Designing a nanobody against bacterial [ribosomal protein bS18]-alanine N-acetyltransferase

Target acetyltransferase sequence: MIIYREMVAFDLGAVQAMERAVYPDDAWSLAQFKEELAGVPRSRFYIVACEGQAIVGYAGIAITQDVADIHTLTVTPKYRRRGIGKELLRQIEGWAIEKGALSLMLEMRVENSEAEPLYEAAGYEAISERKHYYGTGVHAIIMKKMVHYEK

Starting nanobody sequence: QVQLQESGGGLVQPGGSLRLSCAASGFTFSDIVMGWFRQAPGKEREFVAASSWSGGVTNYADSVKGRFTISTDNAKNTVYLQMNSLNSGDTAVYYCAAGAAWRRNWYNPESYLYWGQGTQVTVSS

Predicted complex (target, then binder):
């Protein structure tokens, strides 16, 4: 059973270890995670996905005025394709929408074939690509979703 | 309109020190990373140092660790690069750059959206 809850400072050791494993060449440092959490709850929302005591995924989002940026959404490889990424996305989007976001944006590596279908199914569209953004031959896609409030 | 302007370059003897400044203006959002890059003649632009705008997160190239210090003065909208123990390998044009702090790849020039014009540092030996 996967439990989703807010990320706290006690989680950061395990989160950073997973970050280094998933992003070996460009992982956030512990200090970068601390800076992200410093904006919680005013301008940021960070959550972890857990199986028992093990963190298996995490995500974070920030809002500036009416634009939200997904700063990270990460699931450990052996837990992928189990709906964890979808649920992480749903929760951070929900927070941003409640805070008044009119649009949601993200950036990802082009070679990340598992994440692109996730965002497309959630209504995001690619709006630009940056060549060699993560290194030679490693490109980025910028995706955007407009928020449509009912009523 | 983001604008970045470097200053403080010049000629210095080996073992000497310089402080570079980068005046920044026109930002309309938070979550900024400021970076210093350098380019010697005939070489590719290389990462030197980066700092979050708050100053709470810094990264350095291995070749400059312990000798260079990046810092920020948010009241003056300025980022600094203190360069100590300079050697001939530090001779280059130094560029200030700005981008989104939440991006993982602060050492890649493509992560930065805005660039200054550059300032020359020459270590004579």
């Amino acid at each position: 059973m996967i439990i989703y809850r807010e990320m706290v400072a006690f989680d950061l050791g395990a989160v950073q270890a997973m970050e280094r494993a998933v992003y070996p060449d460009d992982a956030w440092s512990l200090a970068q995670f601390k800076e992200e959490l410093a904006g919680v709850p005013r301008s940021r929302f960070y959550i972890v996905a857990c199986e028992g005591q093990a963190i298996v995924g995490y995500a974070g989002i920030a809002i500036t005025q009416d634009v939200a940026d997904i700063h990270t959404l990460t699931v450990t490889p052996k837990y992928r394709r189990r709906g964890i990424g979808k649920e992480l996305l749903r929760q951070i989007e929900g927070w941003a929408i409640e805070k008044g976001a009119l649009s949601l944006m993200l950036e990802m590596r082009v070679e990340n074939s598992e994440a692109e279908p996730l965002y497309e199914a959630a209504g995001y569209e690619a709006i630009s690509e940056r060549k060699h953004y993560y290194g030679t031959g490693v490109h980025a896609i910028i995706m955007k979703k407009m928020v449509h409030y009912e009523k | 309109q983001v604008q970045l302007q470097e200053s403080g370059g010049g000629l210095v003897q080996p073992g000497g020190s310089l402080r570079l400044s980068c005046a920044a203006s026109g930002f309309t959002f938070s979550d900024i990373v400021m970076g210093w890059f350098r380019q010697a003649p005939g070489k590719e632009r290389e990462f030197v140092a980066a700092s979050s705008w708050s100053g709470g997160v810094t990264n350095y190239a291995d070749s400059v660790k312990g000798r260079f210090t990046i810092s920020t003065d948010n009241a003056k909208n300025t980022v600094y690069l203190q360069m100590n123990s300079l050697n001939s390998g530090d001779t280059a044009v130094y560029y200030c750059a700005a981008g989104a702090a939440w991006r993982r790849n602060w050492y890649n020039p493509e992560s930065y959206l805005y660039w200054g014009q550059g300032t020359q540092v020459t270590v004579s030996s």

The binder's CDR3 loop spans a site that includes target Glu19, Trp28, His71, Glu107 and Tyr133. CDR2 gathers around target Glu35, and CDR1 forms a salt bridge with target Arg44. Residues are numbered sequentially along each chain, not by an antibody scheme.

All structures and binding outcomes here are computed predictions, not laboratory measurements. Each round mutates the best binder so far, called the reference, and is compared with it.

Round 1. Binder Ser111 in CDR3 only grazes target Tyr133. Suppose someone makes the mutation Ser111→Lys. Would that be an upgrade for binding? Result: No, a predicted downgrade, and the reference stays. The variant cannot be placed reliably on the target, so no contacts explain the loss. A long, positive side chain may be hard to accommodate here.

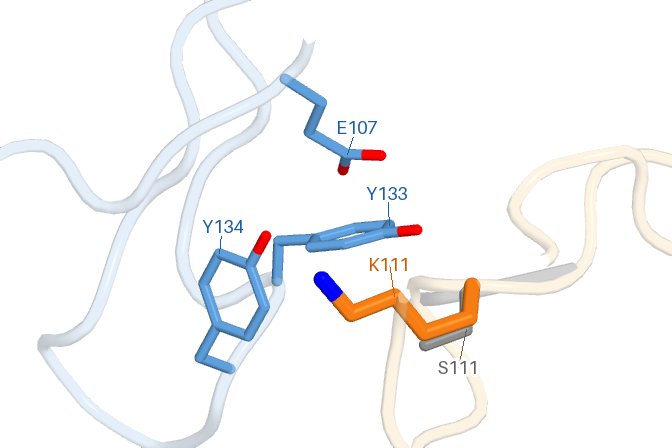
Ser111→Lys laid onto the earlier design's pose, with the old side chain gray, the new one orange, and target Glu107, Tyr133 and Tyr134 blue. These views use one predicted model apiece and draw its polar contacts as dashes; the text goes by what most predictions agree on, which may be fewer bonds.

Round 2. Binder Ala101 in CDR3 lightly touches target Gln32. Could Ala101→Ser weaken the interaction? Result: Unlikely; it is predicted to strengthen it, and the variant becomes the reference. Serine adds a hydroxyl but touches Gln32 just as lightly, so the contacts leave the gain unexplained.

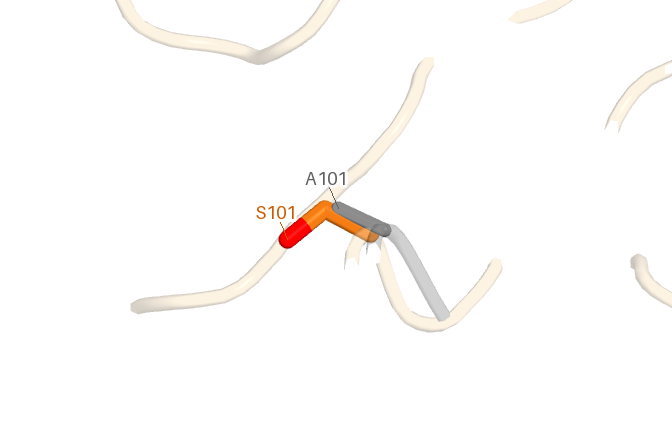
Ala101→Ser, with no target residue close enough to be drawn.

Round 3. In CDR3, binder Ala100 has no lasting target contact, and Ser111 brushes target Tyr133. How does Ala100→Lys + Ser111→Thr look for binding? Result: Promising: modelled binding improves, and both mutations are carried forward. Lys100 just reaches target Asp69, while Thr111 still brushes Tyr133. A positive charge plausibly suits this acidic neighborhood, but neither mutation is tested alone.

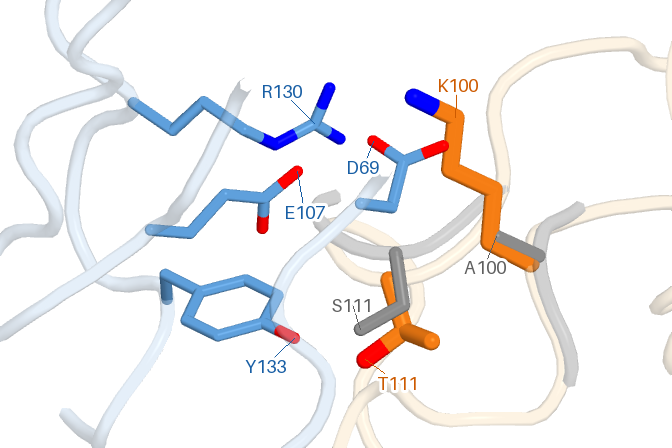
Ala100→Lys + Ser111→Thr, with target Asp69, Glu107, Arg130 and Tyr133.

Round 4. Binder Asp31 in CDR1 forms a salt bridge with target Arg44. Binder Trp102 in CDR3 makes a backbone hydrogen bond to target Trp28 and rests against Asp69 and His71. Relative to the reference, is Asp31→Gln + Trp102→Gln a tighter or a looser binder? Result: Far looser in the prediction, and it is discarded. No dependable bound arrangement emerges. Losing the charge pair, the broad aromatic surface or both could be responsible.

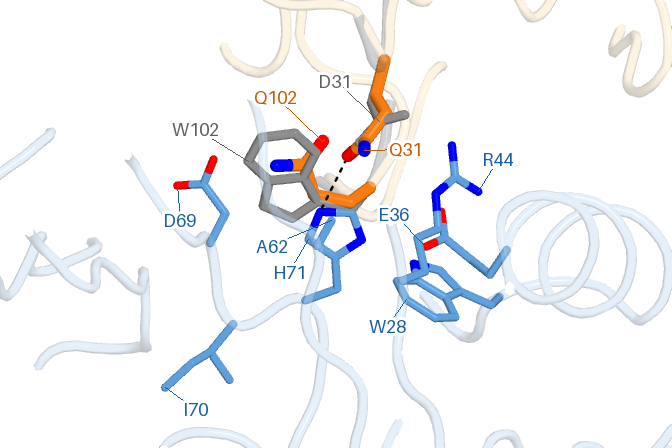
Asp31→Gln + Trp102→Gln, with target residues including Trp28, Arg44, Asp69 and His71.

Round 5. Binder Ser52 in CDR2 hydrogen-bonds to target Glu35, and binder Leu113 in CDR3 skims target Arg130. Suppose someone swaps in Ser52→Thr + Leu113→Trp. Would that be an upgrade? Result: No, more of a wash as computed, and the reference holds. Thr52 keeps the bond and presses against Glu35, while Trp113 lies against target Glu107, Arg130 and Ile142. Binder Ser101 loses a backbone hydrogen bond to target Gln32, which may offset the added packing.

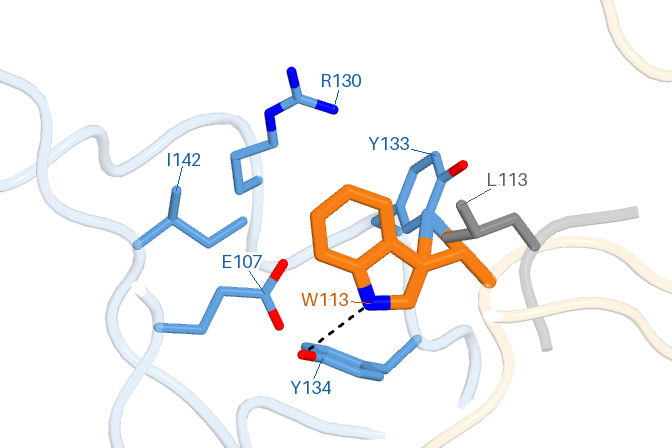
Leu113→Trp, with target Glu107, Arg130, Tyr133, Tyr134 and Ile142.

Round 6. Binder Ser52 still hydrogen-bonds to target Glu35. Could Ser52→Phe weaken the interaction? Result: Yes, it is expected to, and serine stays. Phe52 lies against target Gln32 and Glu35 without the hydrogen bond. Binder Val57 loses its packing against Glu35, although binder Glu110 gains contact with target His132. A bulky nonpolar ring is probably a poorer partner for the carboxylate than a small hydroxyl.

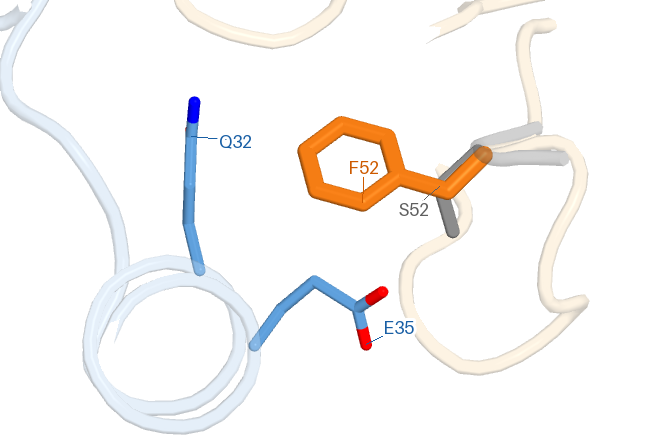
Ser52→Phe, with target Gln32 and Glu35.

Round 7. Binder Arg104 in CDR3 forms a salt bridge with target Glu19, hydrogen-bonds to Thr72 and nestles against Tyr23, Asp26 and Trp28. How does Arg104→Lys look for binding? Result: Poor; predicted binding deteriorates, and arginine is retained. Lysine keeps the salt bridge and the Tyr23 and Asp26 contacts, but loses Trp28 and Thr72. The bond from binder Ser101 to target Gln32 also goes. Charge alone seems insufficient: arginine's flat guanidinium group offers packing surface and hydrogen-bonding reach that lysine lacks.

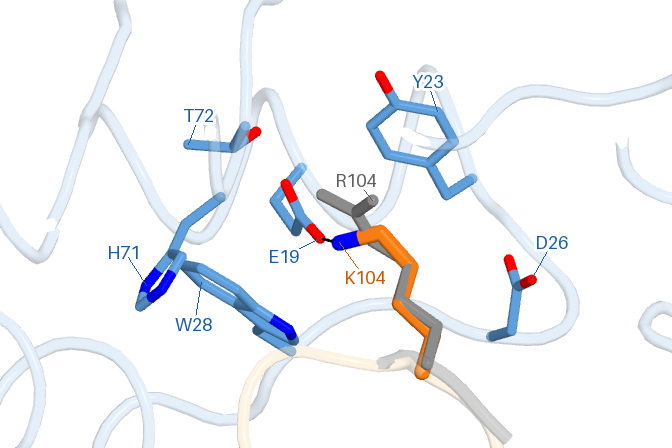
Arg104→Lys, with target Glu19, Tyr23, Asp26, Trp28, His71 and Thr72.

Round 8. Binder Phe29 in CDR1 grazes target Thr64, while binder Arg104 links target Glu19, Trp28 and Thr72. Is Phe29→Tyr + Arg104→Lys a tighter or a looser binder than the reference? Result: Looser, as modelled, and neither mutation is kept. Tyr29 finds no steady partner, and Lys104 again gives up Trp28 and Thr72. Binder Ser101 loses its bond to target Gln32, while binder Glu110 gains contact with target His132. Lysine alone could account for the decline, and tyrosine does not rescue it.

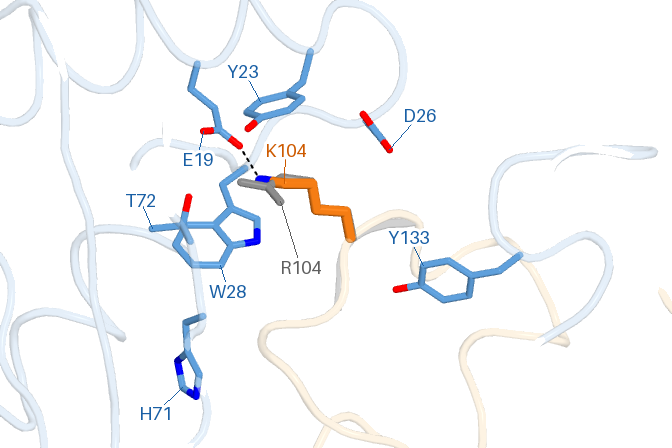
Arg104→Lys, with target residues including Glu19, Trp28, Thr72 and Tyr133.

Round 9. Binder Gly56 in CDR2 makes a backbone hydrogen bond to target Glu35. Suppose someone introduces Gly56→Glu. Would that be an upgrade? Result: No, predicted binding is about the same, and glycine stays. Glu56 makes only glancing contact with target Ala31 and Glu35. The lost bond seems to cost little, perhaps because other CDR2 residues also engage Glu35.

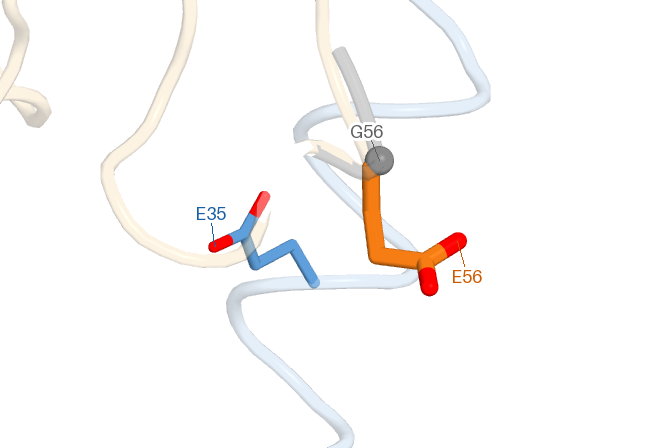
Gly56→Glu, with target Glu35.

Round 10. In CDR3, binder Arg104 pairs with target Glu19, binder Glu110 leans on target Tyr133, and binder Leu113 skims target Arg130. Could Arg104→Ser + Glu110→Met + Leu113→Phe weaken the interaction? Result: Yes, the predicted weakening is large, and the reference stands. The variant has no trustworthy placement. Serine is too short to reproduce arginine's contacts and lacks its charge, making it a likely contributor, but the effects are not separated.

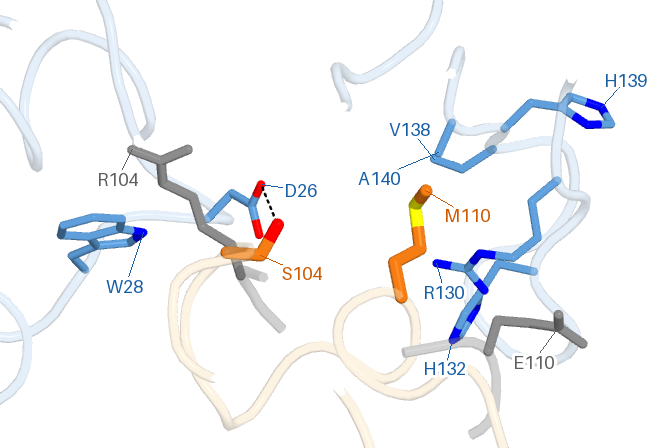
Arg104→Ser + Glu110→Met, with target residues including Asp26, Trp28, Arg130 and His132.

Round 11. Binder Ser30 in CDR1 brushes target Thr64, and Val57 in CDR2 sits against target Ala31, Gln32 and Glu35. Asn108 in CDR3 hydrogen-bonds to the backbone of target His132 and Tyr133. How does Ser30→Thr + Val57→Pro + Asn108→Pro look for binding? Result: Poor; computed binding declines, and none is adopted. Thr30 still brushes Thr64, Pro57 loses Gln32, and Pro108 has no stable target contact. The missing hydrogen bonds may matter, as may proline's restriction of loop shape.

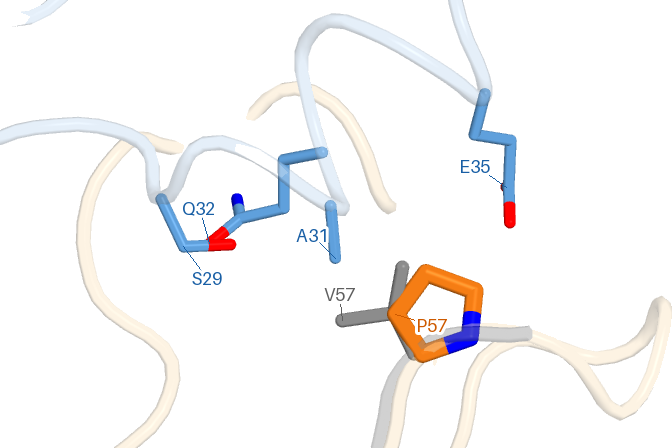
Val57→Pro, with target Ser29, Ala31, Gln32 and Glu35.

Round 12. In CDR3, binder Trp106 and Thr111 lightly touch target Gln32 and Tyr133, respectively. Is Trp106→Gln + Thr111→Tyr a tighter or a looser binder than the reference? Result: Much looser by prediction, and it is set aside. Gln106 keeps the faint contact, and Tyr111 settles against Tyr133. However, binder Arg103 stops packing against target Glu107, and binder Asn108 loses its bond to the Tyr133 backbone. The new ring may displace its neighbors, or the tryptophan may be needed to support the loop.

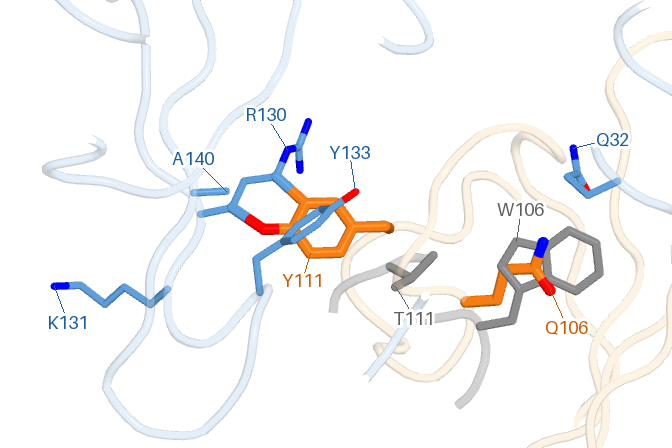
Trp106→Gln + Thr111→Tyr, with target residues including Gln32, Arg130 and Tyr133.

Round 13. Binder Arg103 in CDR3 forms a salt bridge with target Glu107 and lies against Tyr133 and the similarly charged Arg130. Binder Leu113 only skims Arg130. Suppose someone swaps in Arg103→Ala + Leu113→Trp. Would that be an upgrade? Result: Yes, a predicted upgrade, and the new reference. Ala103 grazes target Trp28 and Tyr133, while Trp113 covers target Arg130, Tyr133 and Ile142. Target Glu107 gains a salt bridge from binder Lys100 and a hydrogen bond from binder Trp102, though binder Asp31 now sits near the like charge of target Glu36. Since Trp113 brings no net gain alongside Thr52 in round 5, removing arginine's bulk and repulsion may be what lets it help, but neither mutation is isolated.

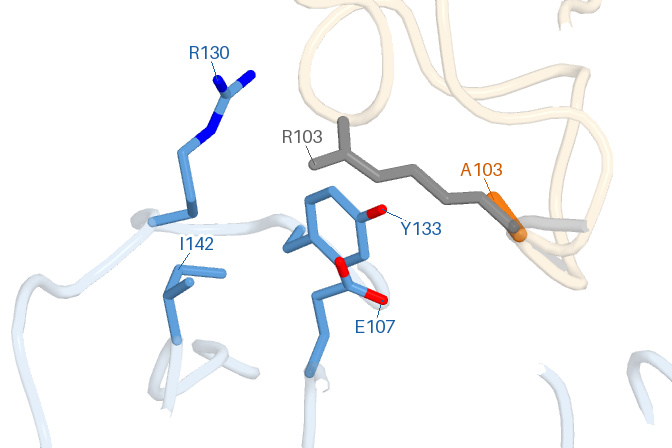
Arg103→Ala, with target Glu107, Arg130, Tyr133 and Ile142.

Round 14. Binder Ser52 hydrogen-bonds to target Glu35, and binder Tyr112 in CDR3 makes a backbone hydrogen bond to target Arg130. Could Ser52→Thr + Tyr112→Ser weaken the interaction? Result: Yes, severely in the prediction, so both are dropped. Thr52 touches Glu35 without bonding, while Ser112 bonds to and rests against Arg130. Binder Trp102 and Glu110 lose their hydrogen bonds to target Glu107 and Arg130, respectively. Thr52 is tolerated in round 5, so suspicion falls on the loss of the tyrosine ring, which may brace CDR3.

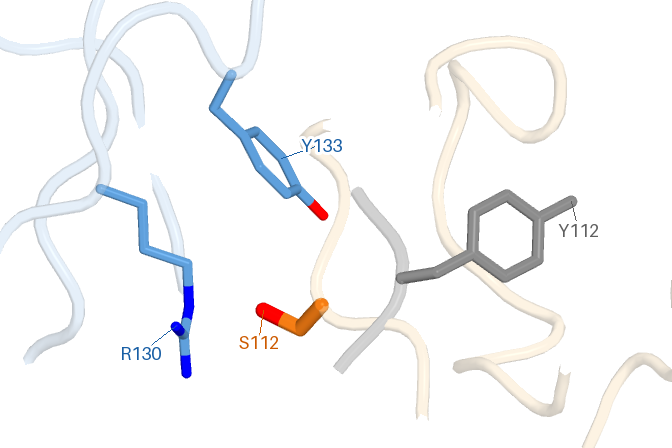
Tyr112→Ser, with target Arg130 and Tyr133.

Round 15. Binder Arg104 engages target Glu19, Tyr23, Asp26 and Thr72, while the backbone of binder Tyr112 bonds to target Arg130. How does Arg104→Lys + Tyr112→Ile look for binding? Result: Very poor; modelled binding deteriorates sharply, and the reference is unchanged. Ile112 preserves the backbone bond, but Lys104 loses Thr72, and binder Asp31 loses a hydrogen bond to target His71. The drop exceeds that for lysine alone in an earlier design, again hinting that the tyrosine ring matters.

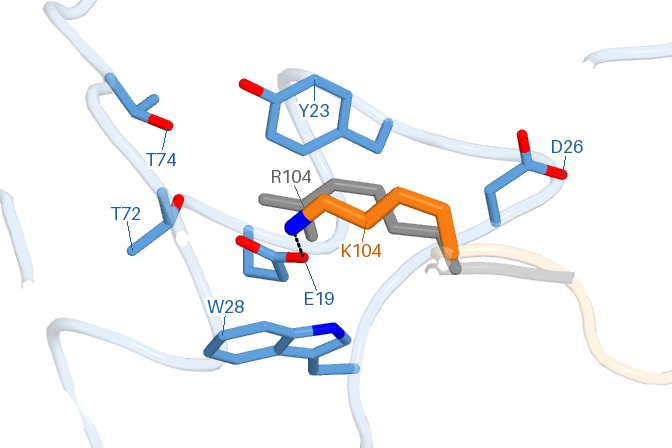
Arg104→Lys, with target Glu19, Tyr23, Asp26, Trp28, Thr72 and Thr74.

Round 16. Binder Ser30 now hydrogen-bonds to target Asp69 and His71. Binder Ser52 bonds to target Glu35, and binder Gly56 only grazes target Ala31 and Glu35. Is Ser30→Trp + Ser52→Thr + Gly56→Asn a tighter or a looser binder than the reference? Result: Tighter, as computed, and all are carried forward. Trp30 lightly touches target Thr64 and Asp69, and Asn56 bonds to Glu35 as Thr52 loosens its hold. Binder Phe27 and Phe29 now rest against target Gln65, with Phe29 also reaching target Val67. Binder Asp31 loses its His71 contacts but escapes the like charge of target Glu36. That relief also occurs in rounds 14 and 15, so the new CDR1 packing or the Asn56 bond is a likelier explanation, though no single mutation can be credited.

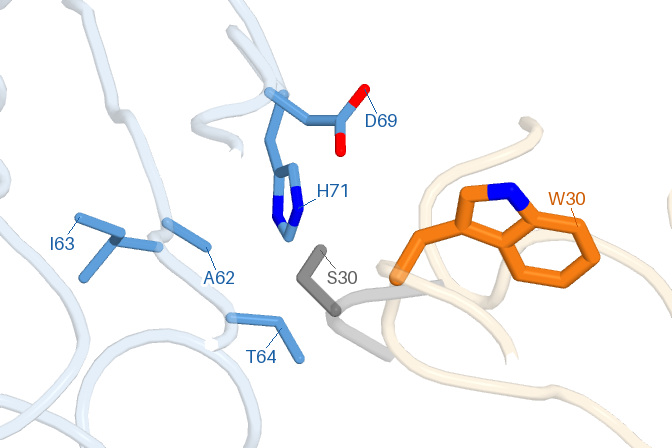
Ser30→Trp, with target Ala62, Ile63, Thr64, Asp69 and His71.

Round 17. Binder Lys100 lies against target Glu107 in a salt bridge. Binder Glu110 contacts target His132 and makes a backbone hydrogen bond to target Arg130. Suppose someone introduces Lys100→Arg + Glu110→Leu. Would that be an upgrade? Result: No, an expected downgrade, and the reference remains. Arg100 keeps the salt bridge without the close packing, while Leu110 keeps the backbone bond and shifts to target Tyr133. Binder Phe27 and Phe29 lose their packing against the target, suggesting that changes in CDR3 can unseat CDR1.

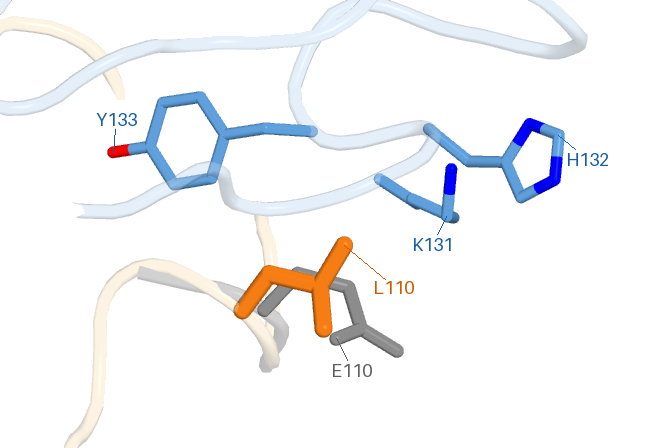
Glu110→Leu, with target Lys131, His132 and Tyr133.

The best design overall comes from round 16 and is predicted to bind far better than the start. It carries Ser30→Trp + Ser52→Thr + Gly56→Asn + Ala100→Lys + Ala101→Ser + Arg103→Ala + Ser111→Thr + Leu113→Trp, and its interface is modelled with confidence.

Final nanobody sequence: QVQLQESGGGLVQPGGSLRLSCAASGFTFWDIVMGWFRQAPGKEREFVAASTWSGNVTNYADSVKGRFTISTDNAKNTVYLQMNSLNSGDTAVYYCAAGKSWARNWYNPETYWYWGQGTQVTVSS

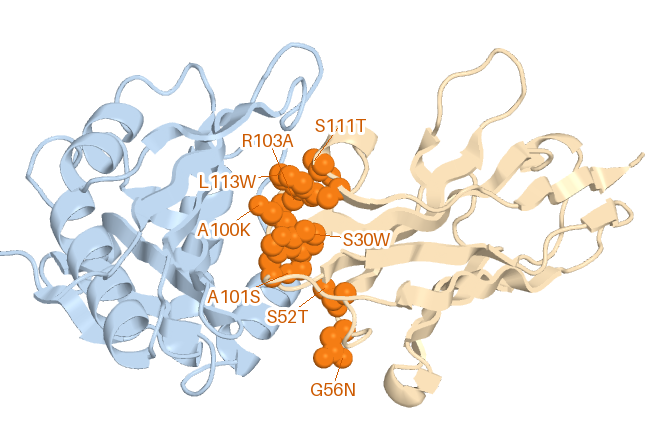
The final complex, with the target pale blue, the binder pale orange and side chains that differ from the start as orange spheres.

The predictions favor a binder whose CDR3 carries most of the interface. They favor arginine at 104 for target Glu19, Trp28 and Thr72, tryptophan at 102 against target Trp28, Asp69 and His71, and serine at 101. In combination, they also favor lysine at 100 for target Glu107, a small residue at 103, and tryptophan at 113 over target Arg130, Tyr133 and Ile142. Binder Asn108, Glu110, Thr111 and Tyr112 hold the target stretch from Arg130 to Tyr133.

Outside CDR3, they favor compact polar residues at binder positions 52, 54 and 56 around target Glu35, with valine at 57. Binder Phe27 and Phe29 supply aromatic packing around target Gln65, and binder Asp31 pairs with target Arg44.

They disfavor lysine at binder position 104 or 111 and phenylalanine at 52. With less certainty, because the mutations come in groups, they also disfavor proline at 57 or 108, arginine at 100, leucine at 110, tyrosine at 111, and removing binder Asp31 or the rings of Trp102, Trp106 and Tyr112.